How do you cover a patch of greasy side chains without stranding the polar groups mixed in among them? That is the problem posed by this site on Superinfection exclusion protein, where aromatic rings and a proline-rich loop lie beside amides, charges and exposed backbone.

Target sequence: MKLRVWHIPQVPGKPFYISVNDIREAKKVMDILAAYDLFQLENNIKPDFCNTSGVQQWDEQRNEWYDWDIETEDDYFNNVDEYLENDEEIQKFSEELFSQLKGAVG

The binder is a 118-residue nanobody that starts as: QWQLVESGGGLVQAGGSLRLSCTASGFTVGNENVGWYRQTAGNEREWVAFILKDGRTNYADSVKGRFTISRDNAKNTVYLQMNSLKPEDTAVYYCATYDLALDRILSWGQGTPVTVSS

Structure prediction before any mutation:
């Protein structure tokens, strides 16, 4: 299964794409990019940002990217944060990453 | 069937105001990223303003402080409030839904013409 993160630092604009191996890696990459946008603002590297991001997966049959989702035996998810909300390692990674920033909320 | 319909265009004096409406049918406007664009004869469409699904907004530099984009989910409508209009704002105004991940327009409205006279 092929996954990629897409990230736009300033909407509207061209997405920046990063291939990832799984949804956990996708979440880390998305958080790094968001944190770096805020870091740049806080350190006067850029004057503002209006960012957004998400995850896509490759449809082998249609040869096209579509928005990530996952169906488990009991549940369906199309939101990465909801899917990983009980993942303690991911939550700790995100908390530590954002803790260095003024705009972070703990 | 998804449709976007613009309205509210017309002739207005420089310094005046207009409010454009973009009403969606066949889908919920609050579930989409919606932008306003404008086009003058012989030119490509120019982005004007954008409202994201989460309600955040952004504007082209040429309209910042004069134009405001907003959304009324109850009426399934996106608005563009245009104040302090200038002759260079004369254009046909379009709303569109946009797929951010693929960087492409999903659908356009028909357009509403705006003429700003001096």

The structures here are modeled, so every effect on binding is a prediction rather than a measurement. Each mutant is built on the parent sequence, the best design so far. Numbering runs sequentially along each chain, not by an antibody scheme.

## Mutant 1: positions 56 and 103

Q: What happens with arginine 56 to leucine in the binder's CDR2 loop, plus aspartate 103 to threonine in CDR3?

A: The pair is predicted to destabilize the complex greatly. In the parent, Arg56 hydrogen-bonds to the backbone of target Asn51, and Asp103 rests against target Pro15. Leucine's side chain cannot form that bond, but the mutant has no reliable placement to inspect.

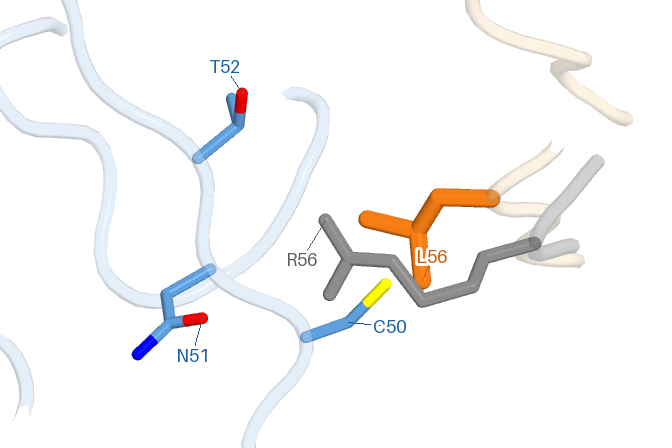
Arginine 56 to leucine, with the old side chain gray, the new one orange, and target Cys50, Asn51 and Thr52 blue. Here and below, any dashes link polar atoms that lie close in one sampled model; the text follows the consensus of the predictions, so the two can differ.

## Mutant 2: positions 56 and 101

Q: How about arginine 56 to histidine with alanine 101 to glutamine in CDR3?

A: This mutant is predicted to bind much worse. Binder Ala101 nestles against target Trp6 and Gln56, its backbone hydrogen-bonding to target Tyr17. Glutamine may crowd that spot and histidine may lack arginine's reach, though the new arrangement is too uncertain to tell.

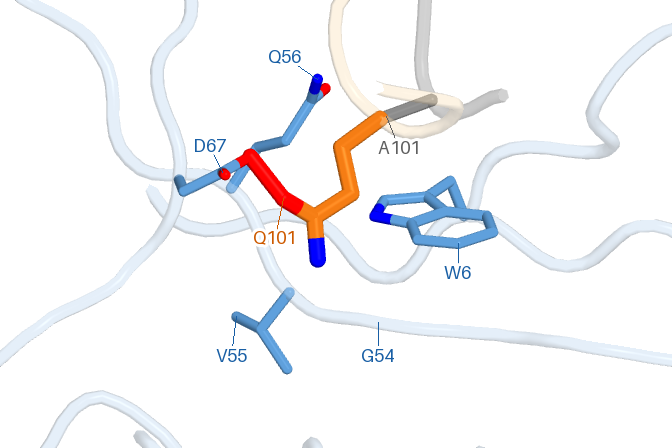
Alanine 101 to glutamine, near target Trp6, Gln56 and Asp67.

## Mutant 3: position 102

Q: What does leucine 102 to asparagine do in CDR3?

A: The swap is computed to be favorable and joins the parent sequence. Leucine only grazes target Arg4, Tyr17, Gln56 and Trp65, whereas asparagine hydrogen-bonds to that Gln56. An amide seems to suit this partly polar spot better than a loosely held hydrocarbon.

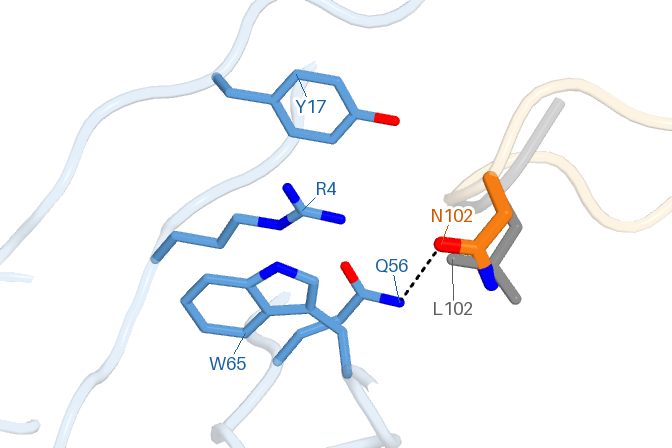
Leucine 102 to asparagine, among target Arg4, Tyr17, Gln56 and Trp65.

## Mutant 4: positions 33 and 58

Q: What comes of asparagine 33 to aspartate in CDR1 and asparagine 58 to arginine in CDR2?

A: Together they are predicted to stabilize the complex, and both carry forward. Arg58 keeps asparagine's contact with target Cys50 and its hydrogen bond to the target Val11 backbone, while also reaching target Gln10. Binder Arg56 now touches Cys50 too. Position 33 has no lasting contact either way, but the swaps' contributions cannot be separated.

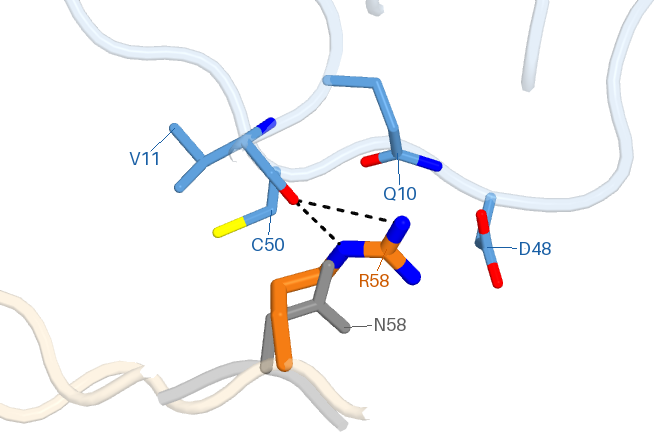
Asparagine 58 to arginine, beside target Gln10, Val11 and Cys50.

## Mutant 5: positions 56 and 58

Q: What if arginine 56 to glycine accompanies arginine 58 to asparagine?

A: Predicted binding is far worse. Glycine gives up the contacts with target Cys50 and Asn51, and Asn58 no longer reaches target Gln10. A new salt bridge from binder framework Lys64 to target Asp48 apparently cannot compensate.

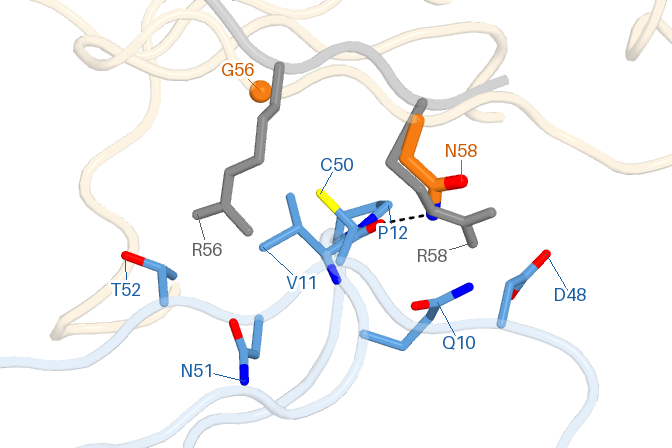
Arginine 56 to glycine and arginine 58 to asparagine, near target Gln10, Cys50 and Asn51.

## Mutant 6: positions 56 and 100

Q: How do arginine 56 to lysine and, in CDR3, leucine 100 to tryptophan fare?

A: They are computed to be strongly unfavorable. Lysine preserves the bond to the target Asn51 backbone. Tryptophan keeps leucine's contacts with target Trp6 and Ile8 and adds target Val11, Pro12 and Thr52, while binder Phe50 shifts from Val11 to Pro12. The bulky ring may disturb neighboring packing, though lysine could share the blame.

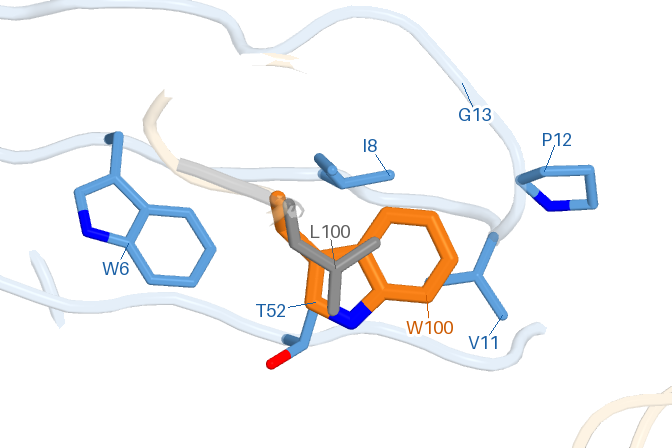
Leucine 100 to tryptophan, against target Trp6, Ile8, Val11 and Pro12.

## Mutant 7: positions 56 and 58

Q: And arginine 56 to serine with arginine 58 to asparagine?

A: These swaps are predicted to destabilize the complex severely. Serine merely brushes target Cys50 and appears too short to bond with target Asn51. Position 58 loses target Gln10, while binder Lys64 again pairs with target Asp48.

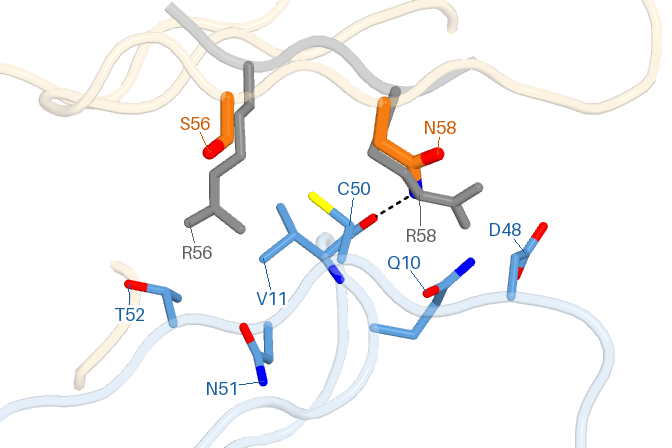
Arginine 56 to serine and arginine 58 to asparagine, near target Gln10, Cys50 and Asn51.

## Mutant 8: positions 58 and 101

Q: What is the effect of arginine 58 to lysine plus alanine 101 to lysine?

A: The combination is computed to be highly unfavorable. Lys58 trades the hydrogen bond to the target Val11 backbone for one to target Gln10. Lys101 gains a salt bridge with target Asp67, while binder Leu100 exchanges target Trp6 for Val11. Accommodating a long chain at 101 may be costly, but the contacts do not settle it.

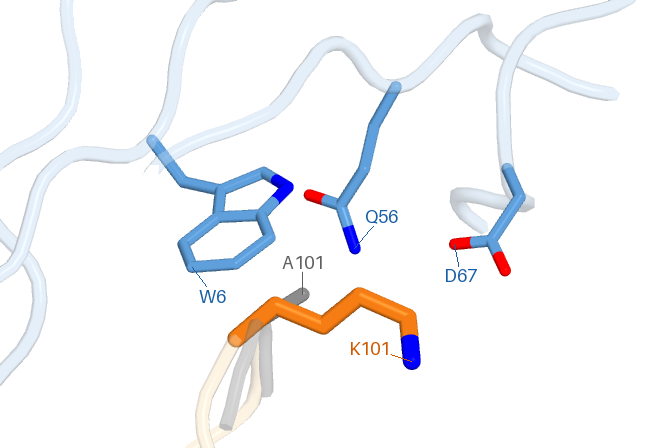
Alanine 101 to lysine, with target Trp6, Gln56 and Asp67.

## Mutant 9: position 101

Q: What does alanine 101 to serine do alone?

A: This mutant is predicted to bind worse. Serine retains the contacts with target Trp6 and Tyr17, and replaces packing against target Gln56 with a hydrogen bond. That bond may not repay the cost of stripping water from the hydroxyl.

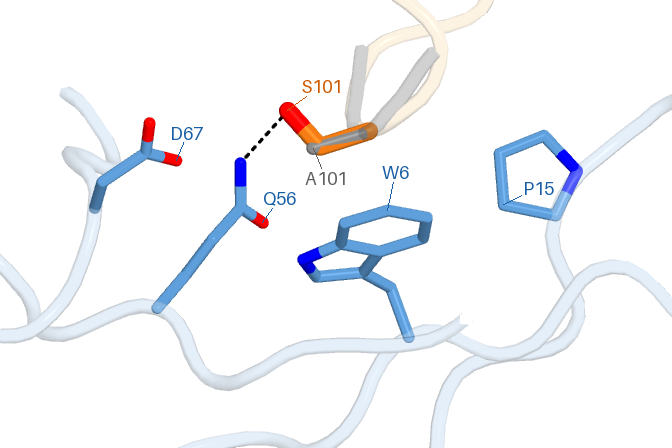
Alanine 101 to serine, beside target Trp6 and Gln56.

## Mutant 10: positions 50 and 56

Q: Within CDR2, what about phenylalanine 50 to tryptophan with arginine 56 to serine?

A: The computed effect is very unfavorable. In the parent, Phe50 leans on target Val11, and Arg56 engages target Cys50 and Asn51. Both footholds may suffer, but no dependable bound structure emerges.

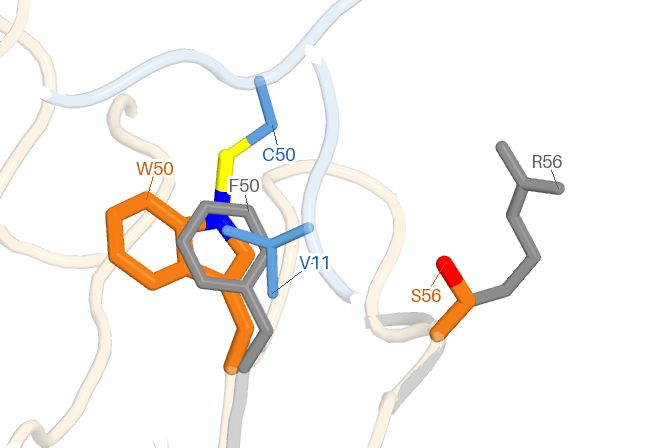
Phenylalanine 50 to tryptophan and arginine 56 to serine near target Val11 and Cys50, with the old binder overlaid on the new pose.

## Mutant 11: position 101

Q: How does alanine 101 to aspartate play out?

A: It is predicted to destabilize the complex greatly. The binder docks differently, with Asp101 hydrogen-bonding to target Gln56 but losing target Trp6 and Tyr17. A charged carboxylate probably fits poorly where a methyl group met an aromatic ring.

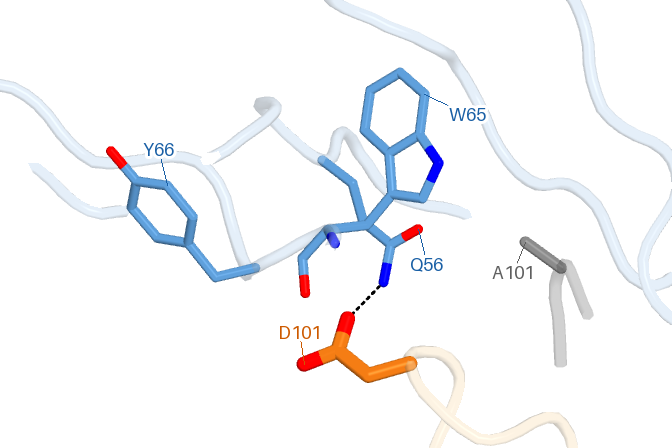
Alanine 101 to aspartate near target Gln56, Trp65 and Tyr66, with the old binder overlaid on the new pose.

## Mutant 12: position 50

Q: What follows from phenylalanine 50 to tyrosine?

A: Binding is predicted to be worse. Tyrosine keeps target Val11 and adds target Pro12, so the contacts alone do not explain it. Its hydroxyl may be poorly satisfied beside these nonpolar residues.

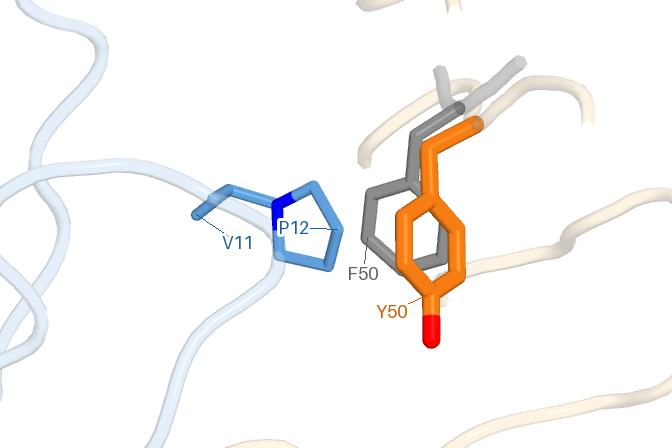
Phenylalanine 50 to tyrosine, beside target Val11 and Pro12.

## Mutant 13: position 100

Q: How does leucine 100 to tyrosine compare with the parent sequence?

A: It is computed to be strongly unfavorable. Tyrosine keeps target Trp6 and Ile8 and adds target Val11 and Thr52. Binder Phe50 gains target Pro12, and binder Arg58 forms a salt bridge with target Asp48. Those gains leave the result unexplained, although, as with tryptophan, the ring may be too bulky.

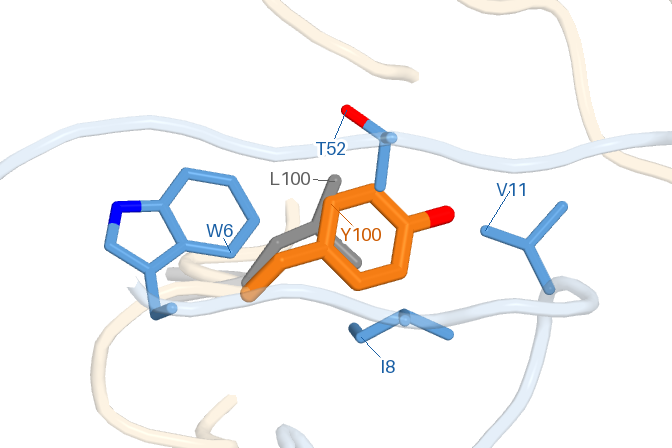
Leucine 100 to tyrosine, among target Trp6, Ile8, Val11 and Thr52.

## Mutant 14: positions 58 and 98

Q: What about arginine 58 to threonine with tyrosine 98 to lysine in CDR3?

A: This mutant is predicted to bind better and becomes the parent sequence. Thr58 gives up the bond to the target Val11 backbone, but lies against target Val11 and Cys50 and hydrogen-bonds to target Gln10. Where Tyr98 had no consistent partner, Lys98 bonds to the target Pro12 backbone.

Elsewhere, binder Phe50 gains target Pro12, binder Lys64 pairs with target Asp48, binder Leu100 trades target Trp6 for Val11, and binder Ala101 loses target Gln56. A closer fit around the target loop may be the reason, but neither swap can claim the credit alone.

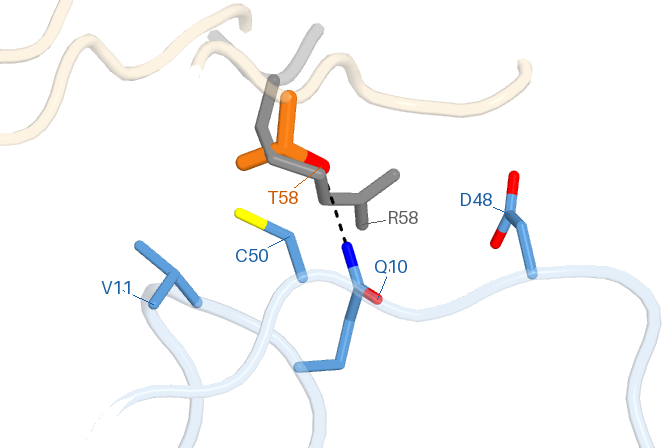
Arginine 58 to threonine, beside target Gln10, Val11 and Cys50.

## Mutant 15: positions 101 and 103

Q: What happens with alanine 101 to tryptophan and aspartate 103 to glutamate?

A: Much worse binding is predicted. The parent's Ala101 meets target Trp6 and Tyr17, and its Asp103 meets target Pro15. Tryptophan plausibly overfills alanine's space, but the mutant's placement is unreliable.

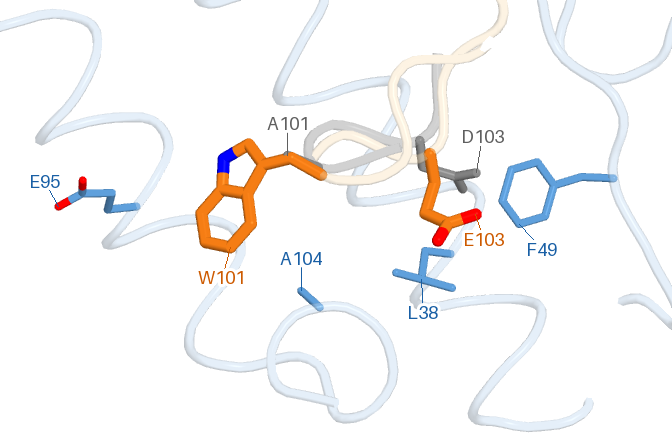
Alanine 101 to tryptophan and aspartate 103 to glutamate near target Leu38, Phe49 and Glu95, with the old binder overlaid on the new pose.

## Mutant 16: position 52

Q: What does leucine 52 to asparagine do in CDR2?

A: The swap is predicted to destabilize the complex sharply. Leucine sits against target Val11, and with asparagine the binder finds no convincing position. The two side chains are similar in size, which points to lost hydrophobic contact.

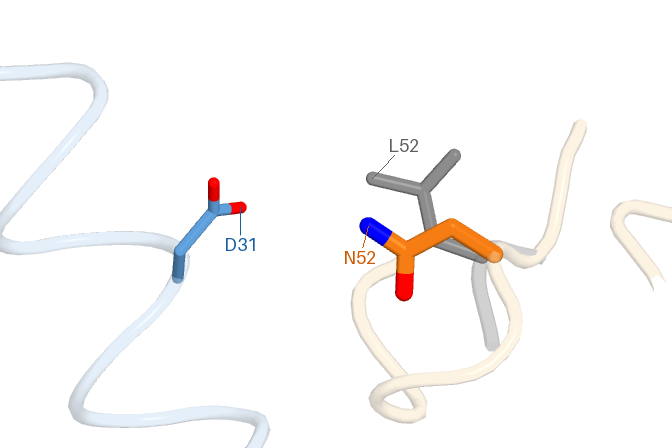
Leucine 52 to asparagine near target Asp31, with the old binder overlaid on the new pose.

## What this target wants

The best design is mutant 14, predicted to bind far better than the start, with a confidently modeled interface. It carries asparagine 33 to aspartate, asparagine 58 to threonine, tyrosine 98 to lysine and leucine 102 to asparagine.

Final sequence: QWQLVESGGGLVQAGGSLRLSCTASGFTVGNEDVGWYRQTAGNEREWVAFILKDGRTTYADSVKGRFTISRDNAKNTVYLQMNSLKPEDTAVYYCATKDLANDRILSWGQGTPVTVSS

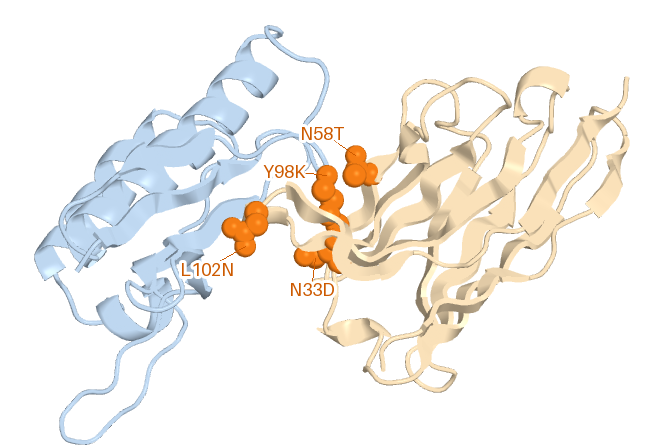
The final complex, with the target pale blue, the binder pale orange, and side chains that differ from the start as orange spheres.

The predictions favor a nonpolar cradle around target Val11 and Pro12, built from binder Trp47, Phe50, Leu52 and Leu100. Nearby, they favor the binder's small Ala101 against target Trp6, with its Asp103 resting on target Pro15.

Around this core, the favored binder supplies polar partners: Asn102 for target Gln56, Arg56 for target Asn51, Thr58 for target Gln10, Lys98 for the target Pro12 backbone, and Lys64 for target Asp48. Of these, only Asn102 is tested alone. Every mutant lacking Arg56 is predicted to bind far worse, though each carries a second swap.

The predictions argue against aromatic bulk at binder position 100, larger or more polar residues at 101, and added polarity at 50 or 52, even when a swap brings extra contacts.